# Interface mutations in a nanobody against a sigma-70 region 2 protein

The starting design is a 125-residue nanobody modeled against a helical surface of an RNA polymerase sigma-70 region 2 domain-containing protein from Bacillota.

Target sequence: MPKTFPPSNYGISAQPALEKYFIQTGFYDLLPLALQLAEEQGFNQDEIIEAICKVNDKFDQYPPTKNRTAWFKTVFQEKLKEARGDILAFQAARKFRQCN

Starting design: QVQLQESGGGLVQAGGSLRLSCTTSGFSNTTAVLSWFRQAPGEEREFVGAIRWLDGRTDYADSVEGRFTISRDNAKNTFYLQMNSLKTEDTAVYYCARSRSSFFEKYLPSAYDVWGQGTQVTVSS

In silico complex, binder last:
Amino acid sequence: MPKTFPPSNYGISAQPALEKYFIQTGFYDLLPLALQLAEEQGFNQDEIIEAICKVNDKFDQYPPTKNRTAWFKTVFQEKLKEARGDILAFQAARKFRQCN
Amino acid sequence: QVQLQESGGGLVQAGGSLRLSCTTSGFSNTTAVLSWFRQAPGEEREFVGAIRWLDGRTDYADSVEGRFTISRDNAKNTFYLQMNSLKTEDTAVYYCARSRSSFFEKYLPSAYDVWGQGTQVTVSS
Repeated sequence: MPKTFPPSNYGISAQPALEKYFIQTGFYDLLPLALQLAEEQGFNQDEIIEAICKVNDKFDQYPPTKNRTAWFKTVFQEKLKEARGDILAFQAARKFRQCN
Repeated sequence: QVQLQESGGGLVQAGGSLRLSCTTSGFSNTTAVLSWFRQAPGEEREFVGAIRWLDGRTDYADSVEGRFTISRDNAKNTFYLQMNSLKTEDTAVYYCARSRSSFFEKYLPSAYDVWGQGTQVTVSS
């Protein structure tokens, strides 16, 4: 049985769903780094889940050849910003449809 | 090959219920977003609802919220659309679709890379 990730000192407790995503994408060893990066810039759990899925999609197409951790740090930060953009666009579109 | 197959369509009276199934094959679905769309004659495909496979998070179009429910059976690689309180305007061909992409792009047909062939649902008065 995989161990549960201990509560983060970064103000976000790892939820079972978040841990499942990192396990299933093969980046569980980097979950502590991901949480640190996300908290430093104020990203929430929805954004983290979206970002790790985007990282996984890029990994499937263009896996790193060297320094997996450095690759992850760069790509995950990019995908966090993309995820925030997607969530904001979704919220705006939903609000427009409700007002229309 | 990744494939989706809908089943369970048919004729039902208004106010009735119907359950559609979508069986998936040929892929690991850990980060998949799975959705139902529908298309009435002469109209564009319309988002109905979606489920994020791994954690079960769902979202629905306003027109069906409270009446339709999406669920999954991981052991059978199948997800379902339970349709209750059916109305004549629910008449359409229903498609299931898979995306490897963002849950927050789920309204966009272009976010989906695999589609089923569709199953007809007809709601009579």

Residues are numbered sequentially along each chain, without an antibody scheme. The binder's CDR1 and CDR2 loops cover target Lys20, Tyr21 and Gln24, while CDR3 places Phe104 against target Ile87 and Phe90 and pairs Arg100 with target Asp57 and Asp60. All structures and binding effects are computed, and none has been tested experimentally. Each mutant is compared with the parent sequence, meaning the best design up to that point.

## Leu54Trp + Ser102Arg

For binding to the target, Leu54Trp + Ser102Arg is predicted to be strongly detrimental. In the parent sequence, binder Leu54 rests against target Lys20, Tyr21 and Gln24, and Ser102 hydrogen-bonds to target Glu50. The mutant cannot be placed reliably. Either larger side chain may crowd its site, and neither is kept.

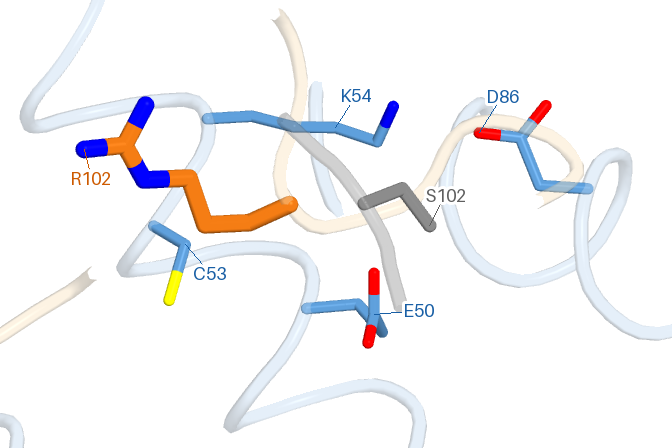
Ser102Arg, overlaid on the parent pose near target Glu50, Lys54 and Asp86, with the old side chain gray, the new orange and target residues blue. The close-ups each come from a single predicted structure, whose polar contacts are dashed; some don't hold up in repeat predictions, and the text doesn't count them.

## Thr30Gly + Thr31Val

The predicted effect of Thr30Gly + Thr31Val, judged against the parent sequence, is an improvement. Binder position 30 largely withdraws from target Gln24, while position 31 keeps target Cys53 and adds Tyr21 and Gln24. Valine replaces threonine's hydroxyl with a methyl, plausibly suiting the aromatic and sulfur-containing neighbors, although glycine's flexibility may also contribute. Both mutations are carried forward.

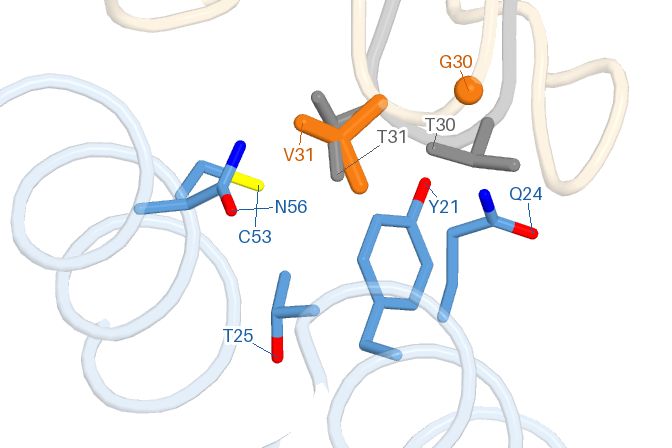
Thr30Gly + Thr31Val beside target Tyr21, Gln24 and Cys53.

## Asp55Gly + Tyr107Leu

Asp55Gly + Tyr107Leu registers as unfavorable for modeled binding. Binder Asp55 packs against and hydrogen-bonds to target Tyr21, whereas glycine only grazes target Lys20. Leu107 retains target Phe90 but lacks tyrosine's contact with target Arg97 and hydrogen bond to Arg94. Target Tyr21 also trades a hydrogen bond with binder Arg52 for one with the Leu54 backbone, apparently too little compensation. The parent sequence stands.

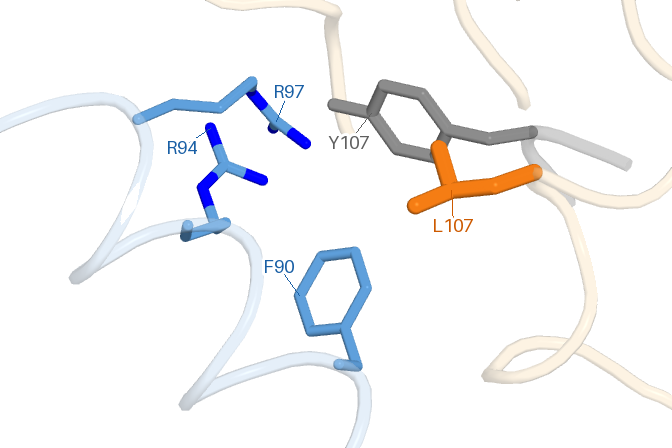
Tyr107Leu beside target Phe90, Arg94 and Arg97.

## Ser28Thr + Glu105Arg

Should the binder carry Ser28Thr + Glu105Arg, its affinity is expected to rise sharply. Binder Glu105 holds a negative charge close to target Asp86, and arginine keeps the packing while reversing that charge. Relief of repulsion is the likely explanation, since no salt bridge appears and binder position 28 has no lasting contact in either form, but the mutations are not tested separately. Both join the parent sequence.

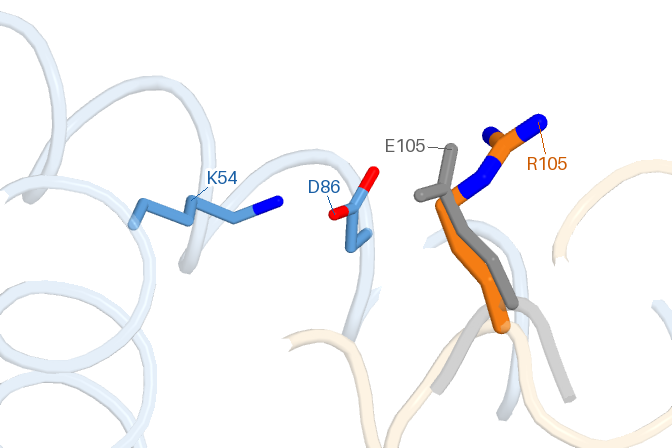
Glu105Arg beside target Lys54 and Asp86.

## Leu54Glu + Arg100Tyr

The predicted affinity conferred by Leu54Glu + Arg100Tyr falls far below that of the parent sequence, which is retained. No dependable complex emerges, so any explanation rests on the old contacts. Glutamate would put a charge where leucine meets target Tyr21, and tyrosine cannot reproduce arginine's salt bridges to target Asp57 and Asp60.

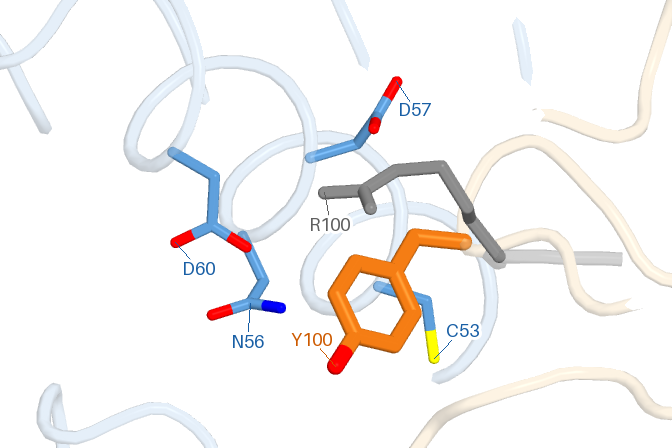
Arg100Tyr beside target Asn56, Asp57 and Asp60.

## Ser102Asn + Lys106Asn

For Ser102Asn + Lys106Asn, the computed effect on binding is favorable. Binder Ser102 by now only brushes the target, whereas the longer asparagine hydrogen-bonds to target Lys54. Binder position 106 mostly releases target Phe90, against which binder Asp59 now packs. The gain could reflect either the new bond or this rearrangement, and both mutations are adopted.

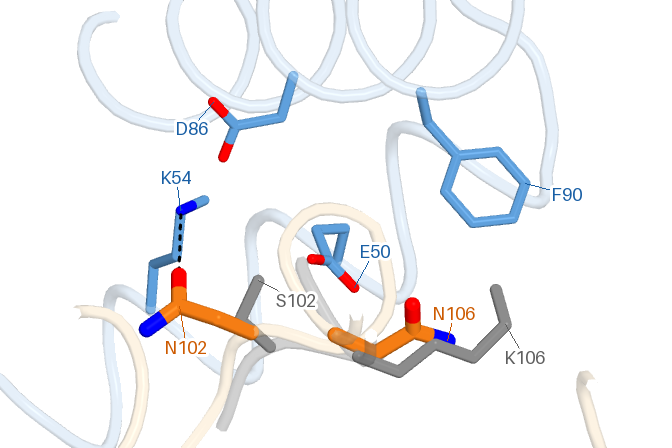
Ser102Asn + Lys106Asn beside target Glu50, Lys54, Asp86 and Phe90.

## Leu54Val + Phe103Lys

Leu54Val + Phe103Lys is highly detrimental to predicted binding and is set aside. The mutant's position on the target is uncertain. The shorter, branched valine may not span target Lys20, Tyr21 and Gln24 as leucine does, while lysine could unsettle the CDR3 segment whose backbone bonds to target Glu50.

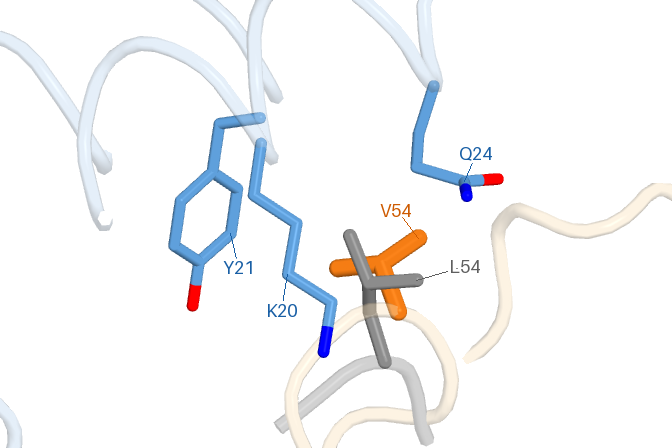
Leu54Val beside target Lys20, Tyr21 and Gln24.

## Gly30Tyr + Phe103Leu

The effect of Gly30Tyr + Phe103Leu is a large reduction in modeled binding. Locally, both residues gain contacts: Tyr30 lies against target Gln24, and Leu103 keeps the backbone bond to target Glu50 while reaching Asp86, Ile87 and Phe90. However, the nanobody shifts, separating binder Arg52 from target Tyr21 and binder Val31 from target Gln24. These losses seem to outweigh the new contacts, and the pair is dropped.

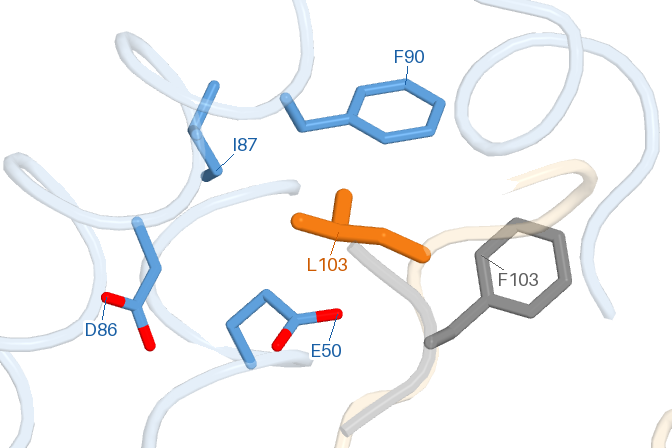
Phe103Leu beside target Glu50, Asp86, Ile87 and Phe90.

## Ser101Gly + Phe103Leu

Ser101Gly + Phe103Leu is computed to be very unfavorable for binding and is not retained. Gly101 gives up serine's packing against target Cys53, and Leu103 again reaches target Asp86, Ile87 and Phe90. The binder moves again, and its Arg52 and Asp55 lose their hydrogen bonds to target Tyr21. The recurrence suggests that leucine's new packing draws CDR2 out of position.

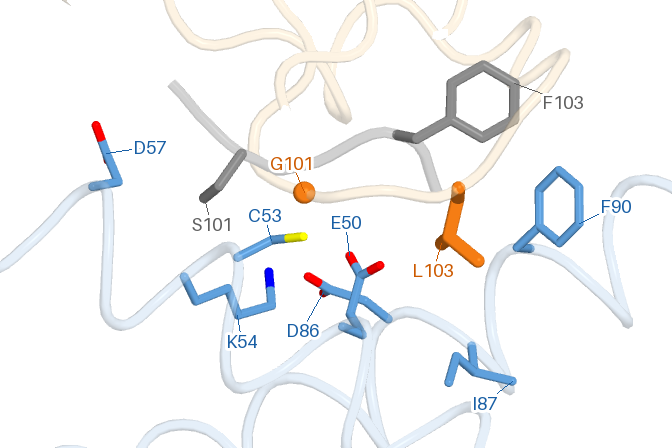
Ser101Gly + Phe103Leu beside target Glu50, Cys53, Ile87 and Phe90.

## Arg100Tyr + Phe104Ser

With Arg100Tyr + Phe104Ser, the binder's affinity is expected to fall steeply. Tyr100 still touches target Asp57, but the salt bridges to Asp57 and Asp60 are gone. Ser104 adds a hydrogen bond to target Glu50 and stays against Ile87 and Phe90, yet loses the ring's packing with target Asp46 and Glu50. Lost charge pairing and reduced nonpolar burial may both matter. The parent sequence is unchanged.

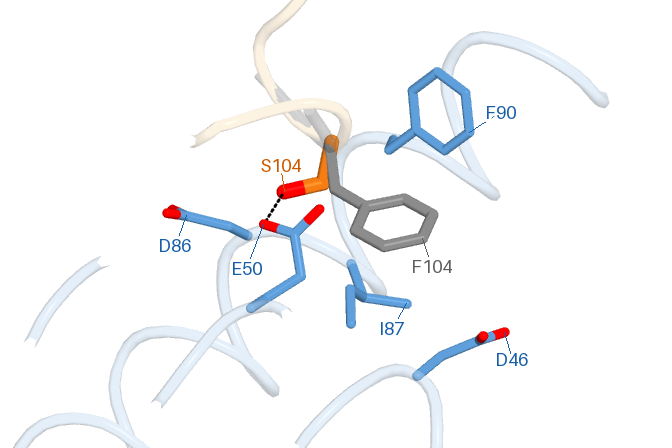
Phe104Ser among target Asp46, Glu50, Asp86, Ile87 and Phe90.

## Arg57Phe + Asp59Trp

The modeled affinity of Arg57Phe + Asp59Trp trails that of the parent sequence, so neither mutation is kept. Binder Arg57 and Asp59 form salt bridges with target Asp46 and Arg94, respectively. Phe57 finds no stable partner, and Trp59 lies against target Phe90 and Arg94 without a complementary charge. Aromatic bulk appears a poor substitute for these ion pairs.

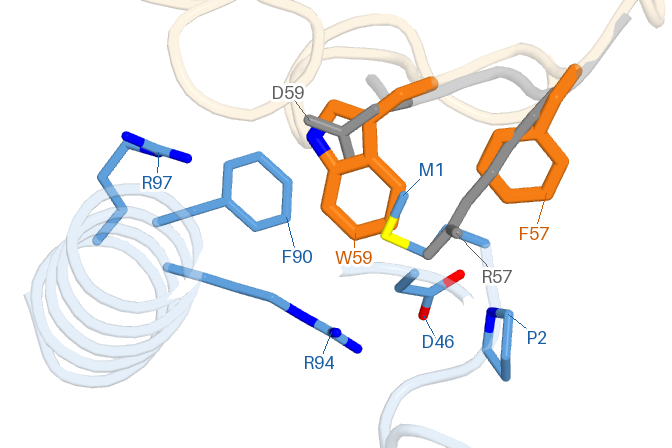
Arg57Phe + Asp59Trp beside target Asp46, Phe90 and Arg94.

## Leu54Tyr + Asn102Tyr

For Leu54Tyr + Asn102Tyr, the predicted effect is markedly unfavorable, and the parent sequence remains. The mutant has no well-defined binding orientation. A rigid ring may be too large where leucine fits against target Tyr21, where asparagine bonds to target Lys54, or at both sites.

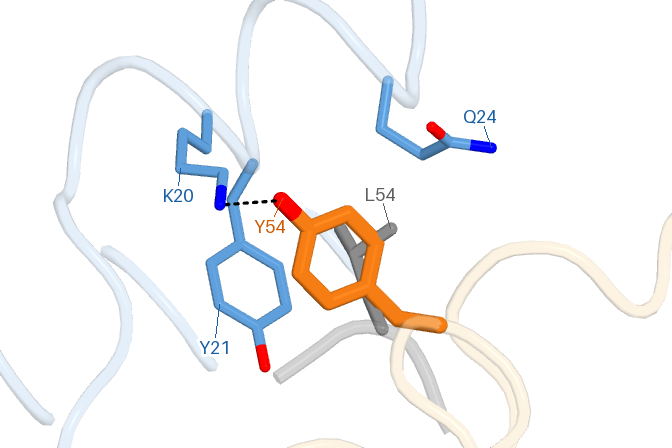
Leu54Tyr beside target Lys20, Tyr21 and Gln24.

## Gly30Asn + Leu54Glu

For computed binding, Gly30Asn + Leu54Glu is severely detrimental, and it is discarded. Binder Gly30 only skims target Gln24, whereas Leu54 packs across the patch, but no trustworthy pose shows what their replacements do. Although target Lys20 might seem to invite an acid, both Glu54 mutants fare badly, suggesting that nonpolar fit matters more here.

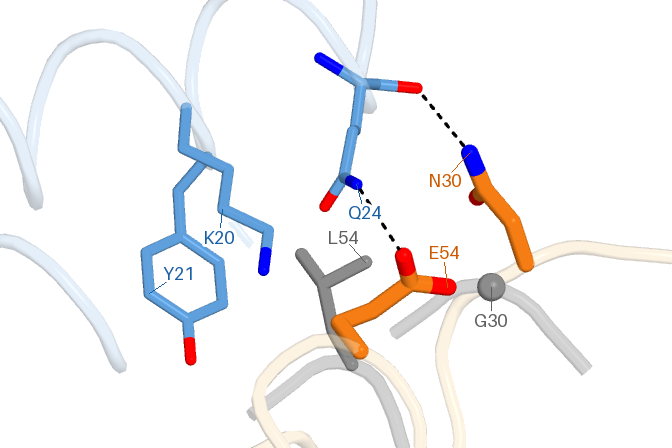
Gly30Asn + Leu54Glu beside target Lys20, Tyr21 and Gln24.

## Arg100Gly + Phe103Trp

Judged against the parent sequence, Arg100Gly + Phe103Trp brings a reduction in predicted binding. Glycine removes the salt bridges to target Asp57 and Asp60, and Trp103 makes only glancing contacts. Binder positions 103 and 104 lose their backbone bonds to target Glu50, and Asn102 its bond to target Lys54. A new hydrogen bond from binder Ser101 to target Asp57 seems insufficient to compensate, and the pair is left behind.

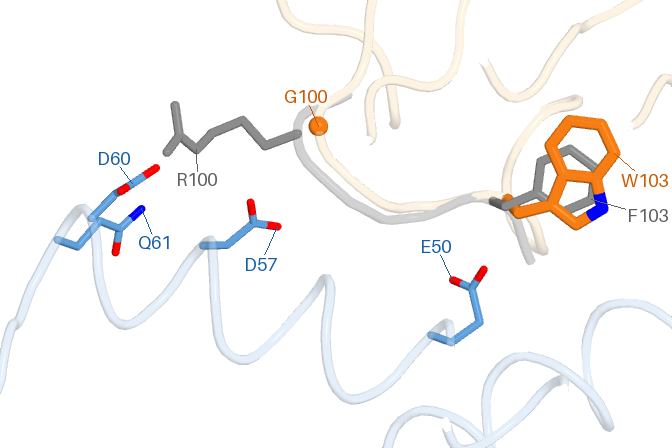
Arg100Gly + Phe103Trp beside target Glu50, Asp57 and Asp60.

## Gly30Thr + Asp55Trp

Gly30Thr + Asp55Trp registers as strongly unfavorable for modeled binding and is not adopted. Its placement on the target is unresolved. Because the starting design accommodates Thr30, suspicion falls mainly on the bulky tryptophan, which replaces an aspartate hydrogen-bonded to target Tyr21, though its effect is not isolated.

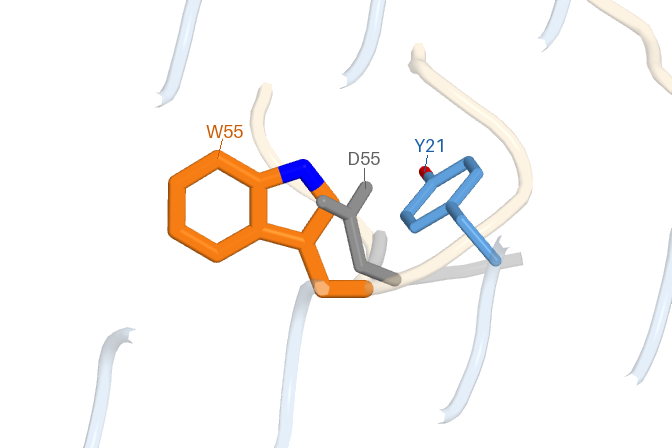
Asp55Trp, overlaid on the parent pose beside target Tyr21.

## Ser101Gly + Asn102Ser

Should the binder carry Ser101Gly + Asn102Ser, its affinity is expected to hold roughly steady, and the parent sequence is kept. Packing against target Cys53 fades and the hydrogen bond to target Lys54 disappears, so the contacts do not explain the result. It suggests that neither interaction is essential, and that Phe103Leu is the more damaging member of Ser101Gly + Phe103Leu.

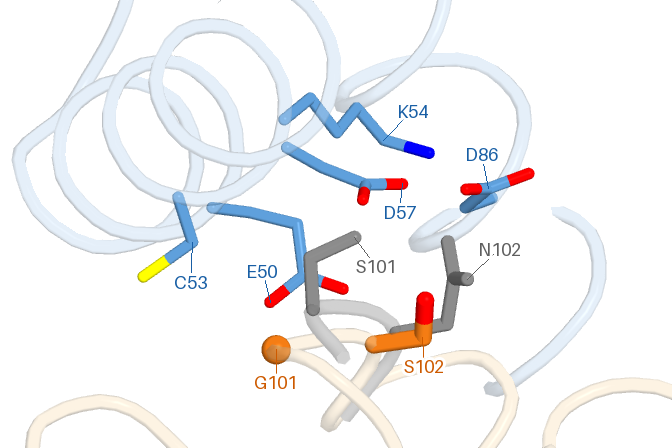
Ser101Gly + Asn102Ser beside target Glu50, Cys53 and Lys54.

## Ser28Thr + Thr30Gly + Thr31Val + Ser102Asn + Glu105Arg + Lys106Asn

The best design of the series combines these mutations. Its interface is modeled with confidence, and its predicted binding is far better than that of the starting design.

Final sequence: QVQLQESGGGLVQAGGSLRLSCTTSGFTNGVAVLSWFRQAPGEEREFVGAIRWLDGRTDYADSVEGRFTISRDNAKNTFYLQMNSLKTEDTAVYYCARSRSNFFRNYLPSAYDVWGQGTQVTVSS

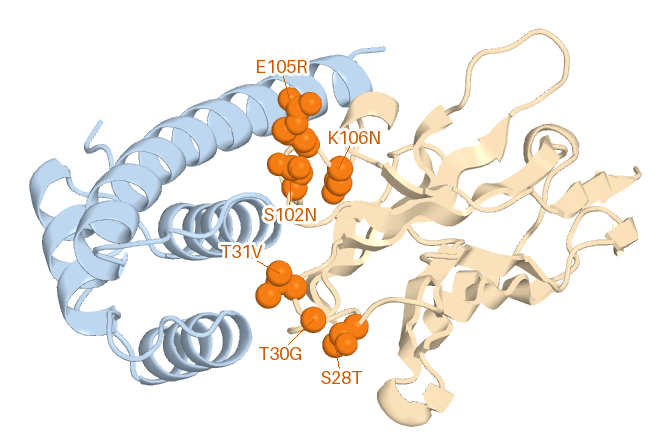
The final complex, with the target pale blue, the binder pale orange and side chains that differ from the start as orange spheres.

Around target Tyr21, the predictions favor modestly sized nonpolar side chains, binder Val31 and Leu54, supported by hydrogen bonds from Arg52 and Asp55. At target Phe90 they favor the aromatic binder residues Phe104 and Tyr107, with Phe103 retained and the backbone at 103 and 104 bonded to target Glu50. Complementary charges complete the interface: binder Arg57 faces target Asp46, Asp59 faces target Arg94, Arg100 faces target Asp57 and Asp60, and Arg105 faces target Asp86. Binder positions 101 and 102 appear to tolerate small residues.

With the caution that every mutation is assessed in a pair, the predictions argue against an acid at binder position 105, replacement of Leu54, bulky residues at 55 or 102, and removal of the salt bridges at 57, 59 and 100. They also disfavor leucine at 103, where extra local packing accompanies the loss of CDR2 contacts with target Tyr21.